Mutating a minibinder against MshK

A phenylalanine, next to last in the target chain, offers an aromatic ring at a site otherwise made of short strands and largely polar loops. The target is the MSHA biogenesis protein MshK from Pseudomonadota, and the binder is a 94-residue minibinder. All structures and outcomes here are computed predictions, untested by experiment.

Target sequence: MPRTARFLAPLLLSALLAGPALAADAAAEKDPLRAVLLESKEKNRGVAIHANGLSINAVVVSVDERYVVARSQQSSRIVIRLDRIDGVSAFF

Starting binder: GRRVKVFYDKDLDILFGRFEGDRDEPGIPKKAAEQMFFKFDPKTKKLKSINVFAASDFSDKQIEKATDYIIDIFKNYPGLTEEEAKPYLNFDIN

The predicted pose of the binder on its target:
Amino acid sequence: MPRTARFLAPLLLSALLAGPALAADAAAEKDPLRAVLLESKEKNRGVAIHANGLSINAVVVSVDERYVVARSQQSSRIVIRLDRIDGVSAFF
Amino acid sequence: GRRVKVFYDKDLDILFGRFEGDRDEPGIPKKAAEQMFFKFDPKTKKLKSINVFAASDFSDKQIEKATDYIIDIFKNYPGLTEEEAKPYLNFDIN
């Protein structure tokens, strides 16, 4: 005969409910360029990256301290220096 | 004349319009609608492509309307410059 299971009340449904949303808002306020690039990666949707007066259509793959890695229609890997981006247009 | 190609790129979620054989090169953007941009060649200053961003937001009828407009622009104005484009930068997808 199988034996009785033990019940431990799981207790803590104390989710970190508001923390992630508030942290994301604060991070976006401090670094809105990085925030929108990360949103492109998260949503897997294209943005226009503006650099040197030109617009580049790409989906962001990763963002680190110095570089954005993205993919475009012609290139699976585009690397752009963050400090050379003039702006980003998002449509989500 | 050159053939016009309009196609949806699902990886970028962009509806592209351009002449067949052209590529999605960096270019000078000009807004024609909330999500529609003309893109000009920085050397020749002529229209290279029209892009509809976040194209999955639109219905089939809206995409058809945008497609017809894009084809019309490329067929009727194959060498459209940025200055000449101004009257056409007010497309309504609805």

Every mutation is in the binder and is made on the working design, the best so far, which is at first the starting binder.

Design 1. I28P, in the third strand, with the loop mutation E34R gives a large predicted loss. Pro28 only grazes target Gly53 and Leu54, as isoleucine does, and Arg34 gives up a faint contact with target Phe91. Proline lacks a backbone NH and may distort the strand beside binder Gly27, which pairs with target Ser55, but the two mutations cannot be separated.

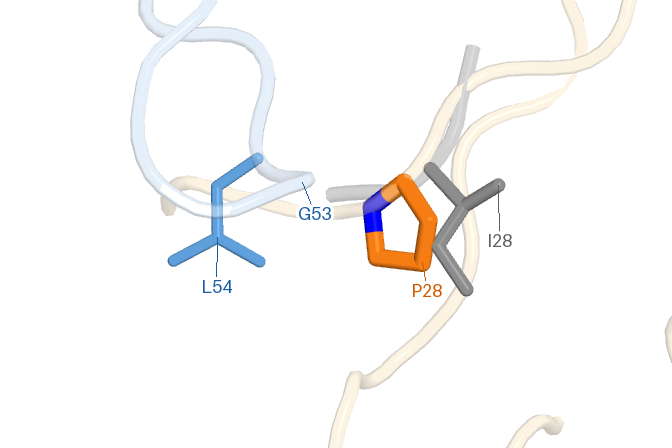
I28P near target Gly53 and Leu54, with the old side chain gray, the new one orange and target residues blue. The close-ups each come from a single predicted structure, whose polar contacts are dashed; the description keeps to bonds found in a majority of the models.

Design 2. I93L, in the binder's tail, is predicted to be harmless but no improvement, so it is not kept. Neither side chain has a lasting contact with the target.

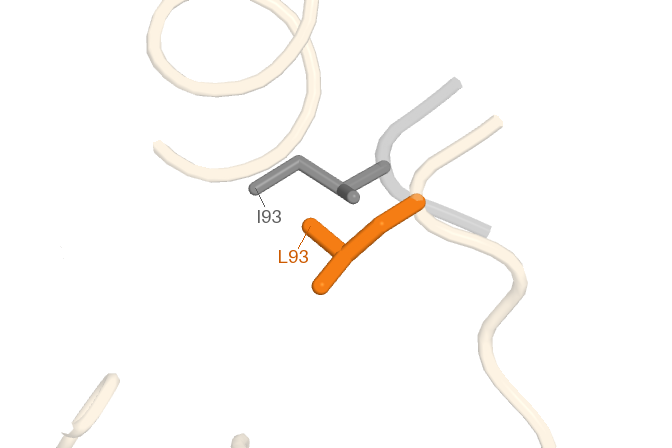
I93L, with no target residue near enough to draw.

Design 3. F7Y in the first strand and L12E in the following loop together rank far worse. Tyr7 adds a hydrogen bond to target Gln73, but Glu12 loses leucine's packing against target Ala58 and its backbone hydrogen bond with target Gly46. A charge in this nonpolar contact is a plausible cause, though neither mutation is tested alone.

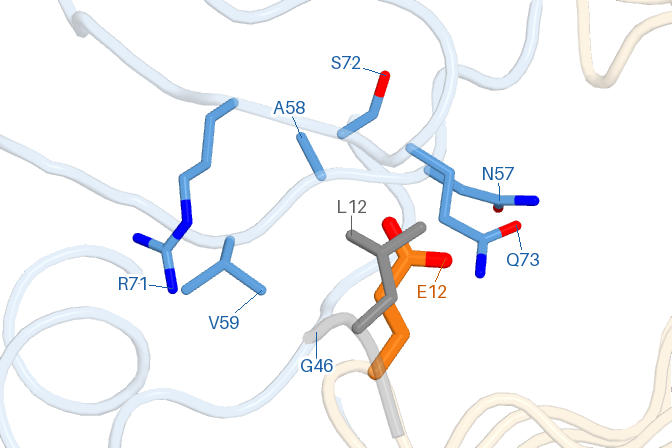
L12E among target Gly46, Asn57 to Val59 and Arg71 to Gln73.

Design 4. Pairing F16D, in the second strand, with E34D brings a predicted loss. Phe16 lies against target Gln73, whereas Asp16 holds no stable contact, and binder Asp9 and Arg18 lose their hydrogen bonds to that glutamine. Position 34 stays marginal, so the missing ring is the likelier explanation.

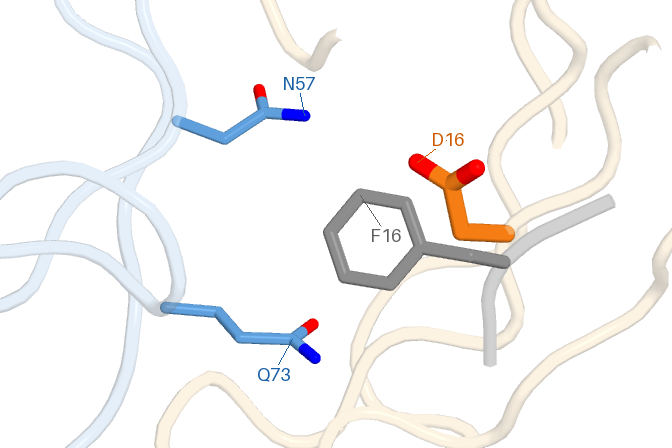
F16D with target Asn57 and Gln73.

Design 5. F37L in the fourth strand, made with A54M in a loop, ranks worse. Leu37 loses the ring's contact with target Phe91, while Met54 extends from Phe91 to target Arg45 and Phe92. Lost aromatic packing or crowding by methionine could each be responsible.

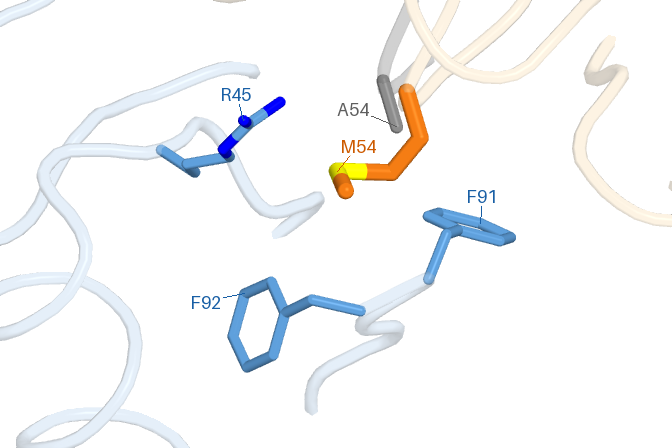
A54M beside target Arg45, Phe91 and Phe92.

Design 6. The loop mutation Q35N is predicted to be helpful and enters the working design. Both amides rest against target Phe91. Elsewhere, binder Asp11 gains a backbone hydrogen bond to target Arg71, binder Ser56 bonds to target Arg45, and binder Phe53 reaches target Val47. The shorter side chain may let the surfaces settle closer.

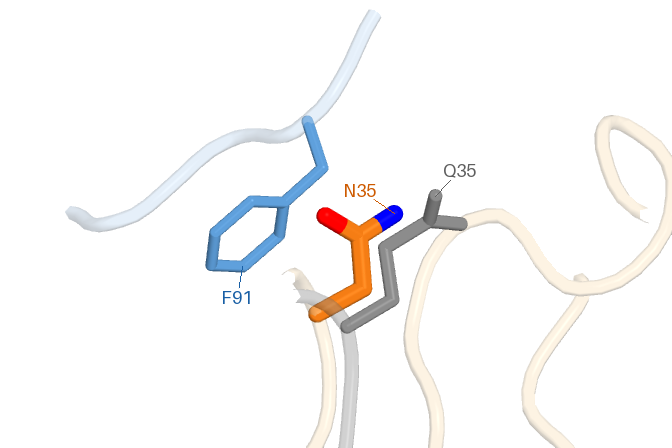
Q35N next to target Phe91.

Design 7. F53V, in the fifth strand, ranks far worse. Phe53 spans target Val47, Ala48, Asn57 and Phe91, and valine keeps only Phe91. A small branched side chain apparently cannot bridge the target's strands and its terminal loop as the ring does.

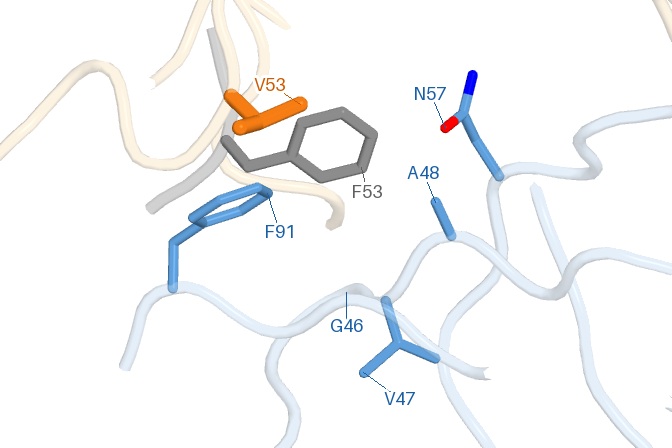
F53V with target Gly46, Val47, Ala48, Asn57 and Phe91.

Design 8. D24H, in the loop before the third strand, is predicted to be very harmful. Asp24 hydrogen-bonds to target Asn57 and lies against target Gln73, while histidine bonds to target Gln74 instead. The backbone bond between binder Leu12 and target Gly46 also disappears. A compact carboxylate seems the better partner for the Asn57 amide.

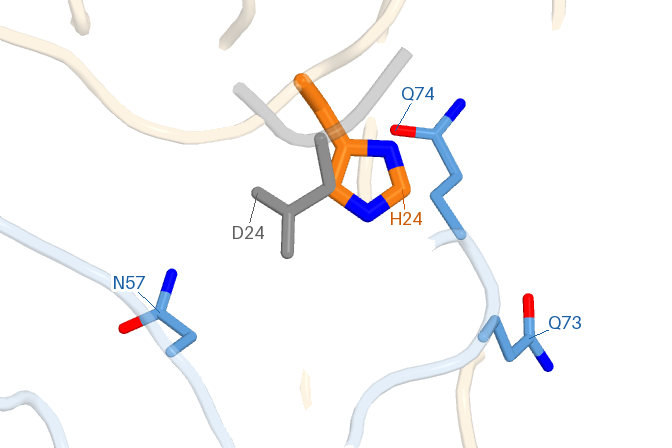
D24H near target Asn57, Gln73 and Gln74.

Design 9. With D13Q in the second strand, the binder ranks worse. The salt bridge from Asp13 to target Arg45 gives way to a hydrogen bond and packing. Glutamine still reaches the arginine, which suggests that the negative charge itself matters.

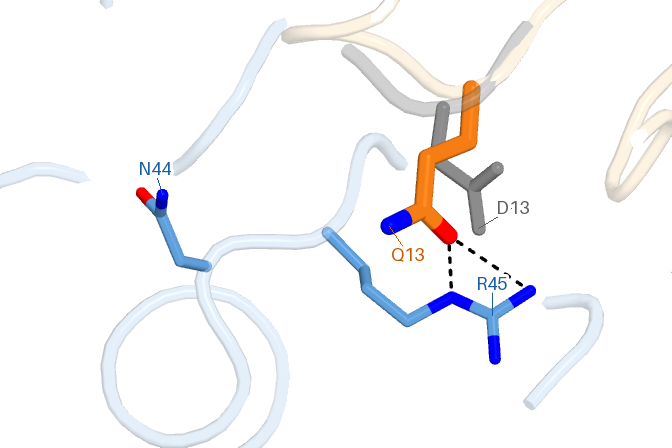
D13Q beside target Asn44 and Arg45.

Design 10. P29L in the third strand and I71V in the first helix yield a predicted gain, and both are carried forward. Pro29 touches target His50 and Ser55, Leu29 keeps only Ser55, and position 71 stays off the interface. The contacts do not explain the gain. Replacing proline may make the strand more regular, but neither mutation can be credited alone.

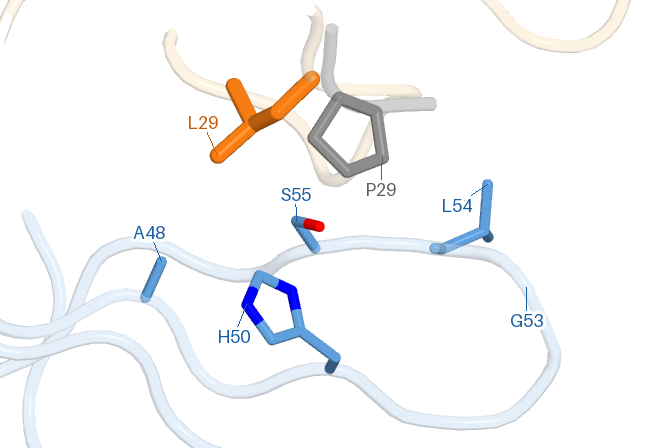
P29L with target Ala48, His50 and Gly53 to Ser55.

Design 11. The loop mutation R23V leaves the ranking about level, and Arg23 stays. Valine lies against target Gln74 as arginine does, so this contact does not appear to need a positive charge.

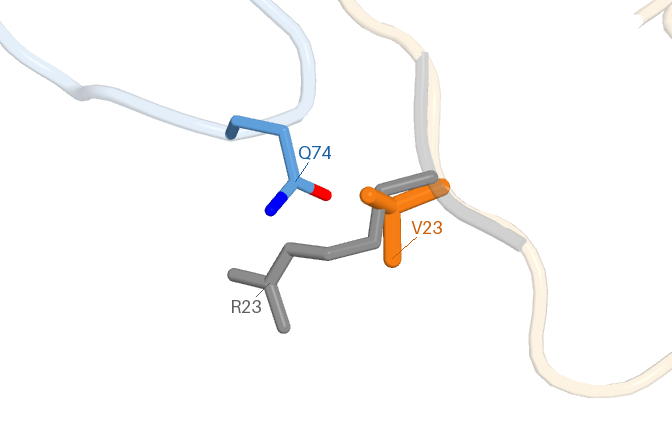
R23V next to target Gln74.

Design 12. F16Q is predicted to be harmful. Gln16 loses the ring's packing against target Gln73 and merely brushes target Asn57, and binder Leu12 also lets go of Gln73. Together with design 4, this suggests that polar side chains cannot replace the broad aromatic face at position 16.

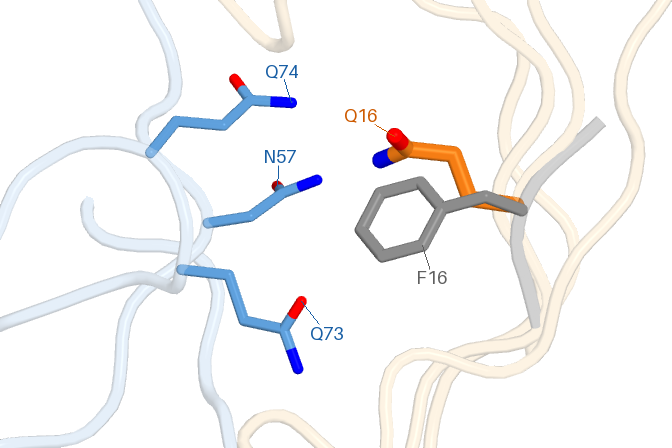
F16Q near target Asn57, Gln73 and Gln74.

Design 13. P26Y, just before the third strand, produces a large predicted loss. Tyrosine keeps proline's partners, target Leu54 and Ile56, and binder Glu25 gains hydrogen bonds to target Ser72 and Ser75. However, binder Asp9, Asp11 and Leu12 lose contacts with target Gln73, Arg71 and Ala58, respectively. Trading a small rigid residue for a bulky one may shift how the binder sits.

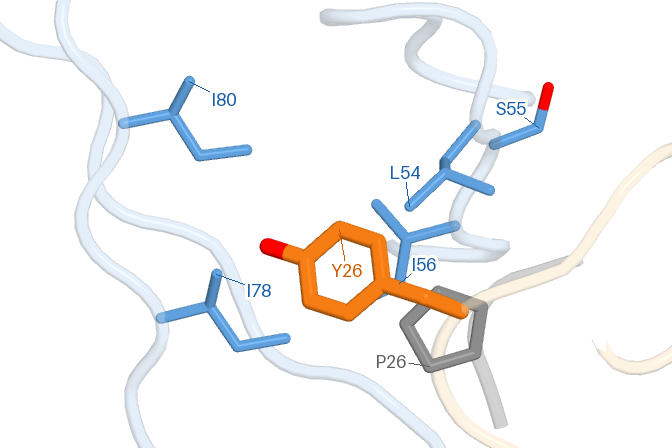
P26Y with target Leu54 to Ile56, Ile78 and Ile80.

Design 14. F37H makes essentially no predicted difference and is not adopted. Histidine preserves the packing against target Phe91 that leucine loses in design 5, so a flat ring may be enough. The hydrogen bond from binder Asn51 to target Asn57 goes without evident cost.

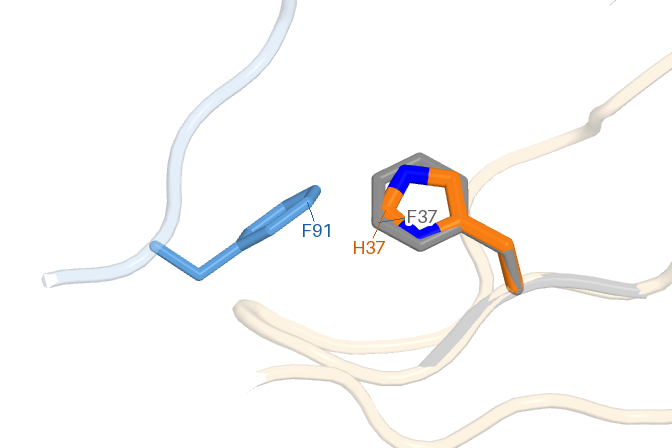
F37H beside target Phe91.

Design 15. L12W ranks far worse. Tryptophan retains leucine's contacts with target Ala58, Val59, Ser72 and Gln73 and adds Arg71, but loses the backbone bond with target Gly46. Binder Ser56 and Asp57 also lose their links to target Arg45. The large ring may wedge this edge of the interface apart, and with design 3 it points to a preference for a medium, nonpolar side chain.

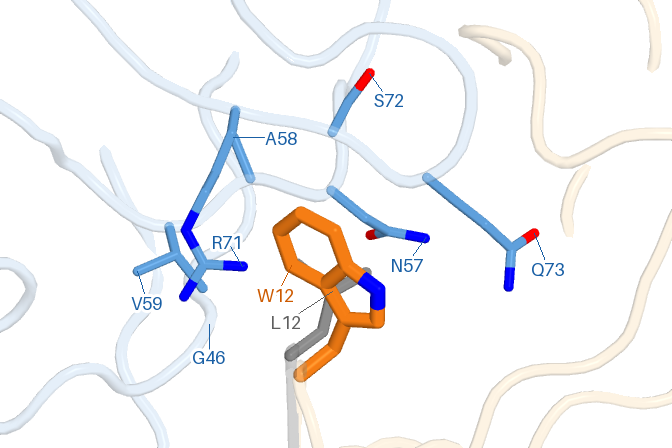
L12W among target Gly46, Asn57 to Val59 and Arg71 to Gln73.

Design 16. A54Y is predicted to be very harmful. Alanine touches only target Phe91, while tyrosine also meets target Arg45, Gly46 and Phe92 and hydrogen-bonds to the backbones of Gly46 and Phe91. Meanwhile binder Asp11 loses its bond to target Arg71, and binder Asp24 its packing against target Asn57. As may happen with methionine in design 5, added bulk seems to buy local contacts at the expense of overall fit.

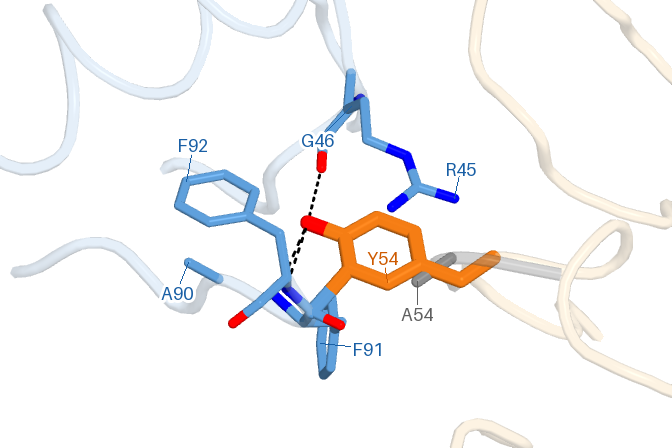
A54Y with target Arg45, Gly46 and Ala90 to Phe92.

Design 17. D11Y, in the loop after the first strand, gives a predicted gain and joins the working design. Aspartate's backbone hydrogen bond to target Arg71 is replaced by tyrosine packing across target Val59, Arg71, Ser72 and Gln73. Binder Leu12 gains target Asn57 while losing Val59 and its backbone bond with Gly46, and binder Arg23 bonds to the backbone of target Gln74. The ring's broad coverage probably outweighs the lost bonds.

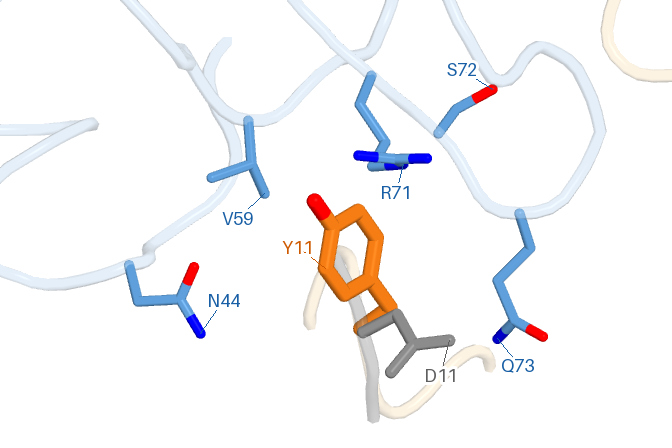
D11Y near target Asn44, Val59 and Arg71 to Gln73.

Design 17 is the best overall, carrying D11Y, P29L, Q35N and I71V. It ranks far better than the starting binder, and its interface is predicted with confidence.

Final binder: GRRVKVFYDKYLDILFGRFEGDRDEPGILKKAAENMFFKFDPKTKKLKSINVFAASDFSDKQIEKATDYIVDIFKNYPGLTEEEAKPYLNFDIN

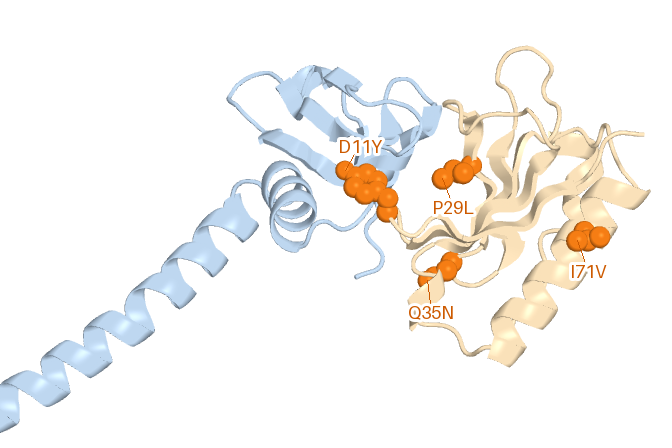
The final complex, with the target pale blue, the binder pale orange and side chains that differ from the start as orange spheres.

Against this target, the predictions favor a binder that pairs its Gly27 backbone with target Ser55 and places rings on broad patches: Phe53 across target Ala48, Asn57 and Phe91, and Tyr11 over target Val59 and the loop from Arg71 to Gln73. Phenylalanine is also preferred at binder position 16, although it has no steady contact in the final complex. Short acidic side chains suit the polar partners, with binder Asp13 facing target Arg45 and binder Asp24 facing target Asn57. Around target Phe91, the favored binder residues are a short amide at 35, a flat ring at 37 and a small alanine at 54.

The predictions disfavor bulky rings in place of binder Leu12, Pro26 or Ala54, even when they add contacts. Less certainly, since each comes with a second mutation, they also argue against a negative charge at binder position 12 and a proline at 28.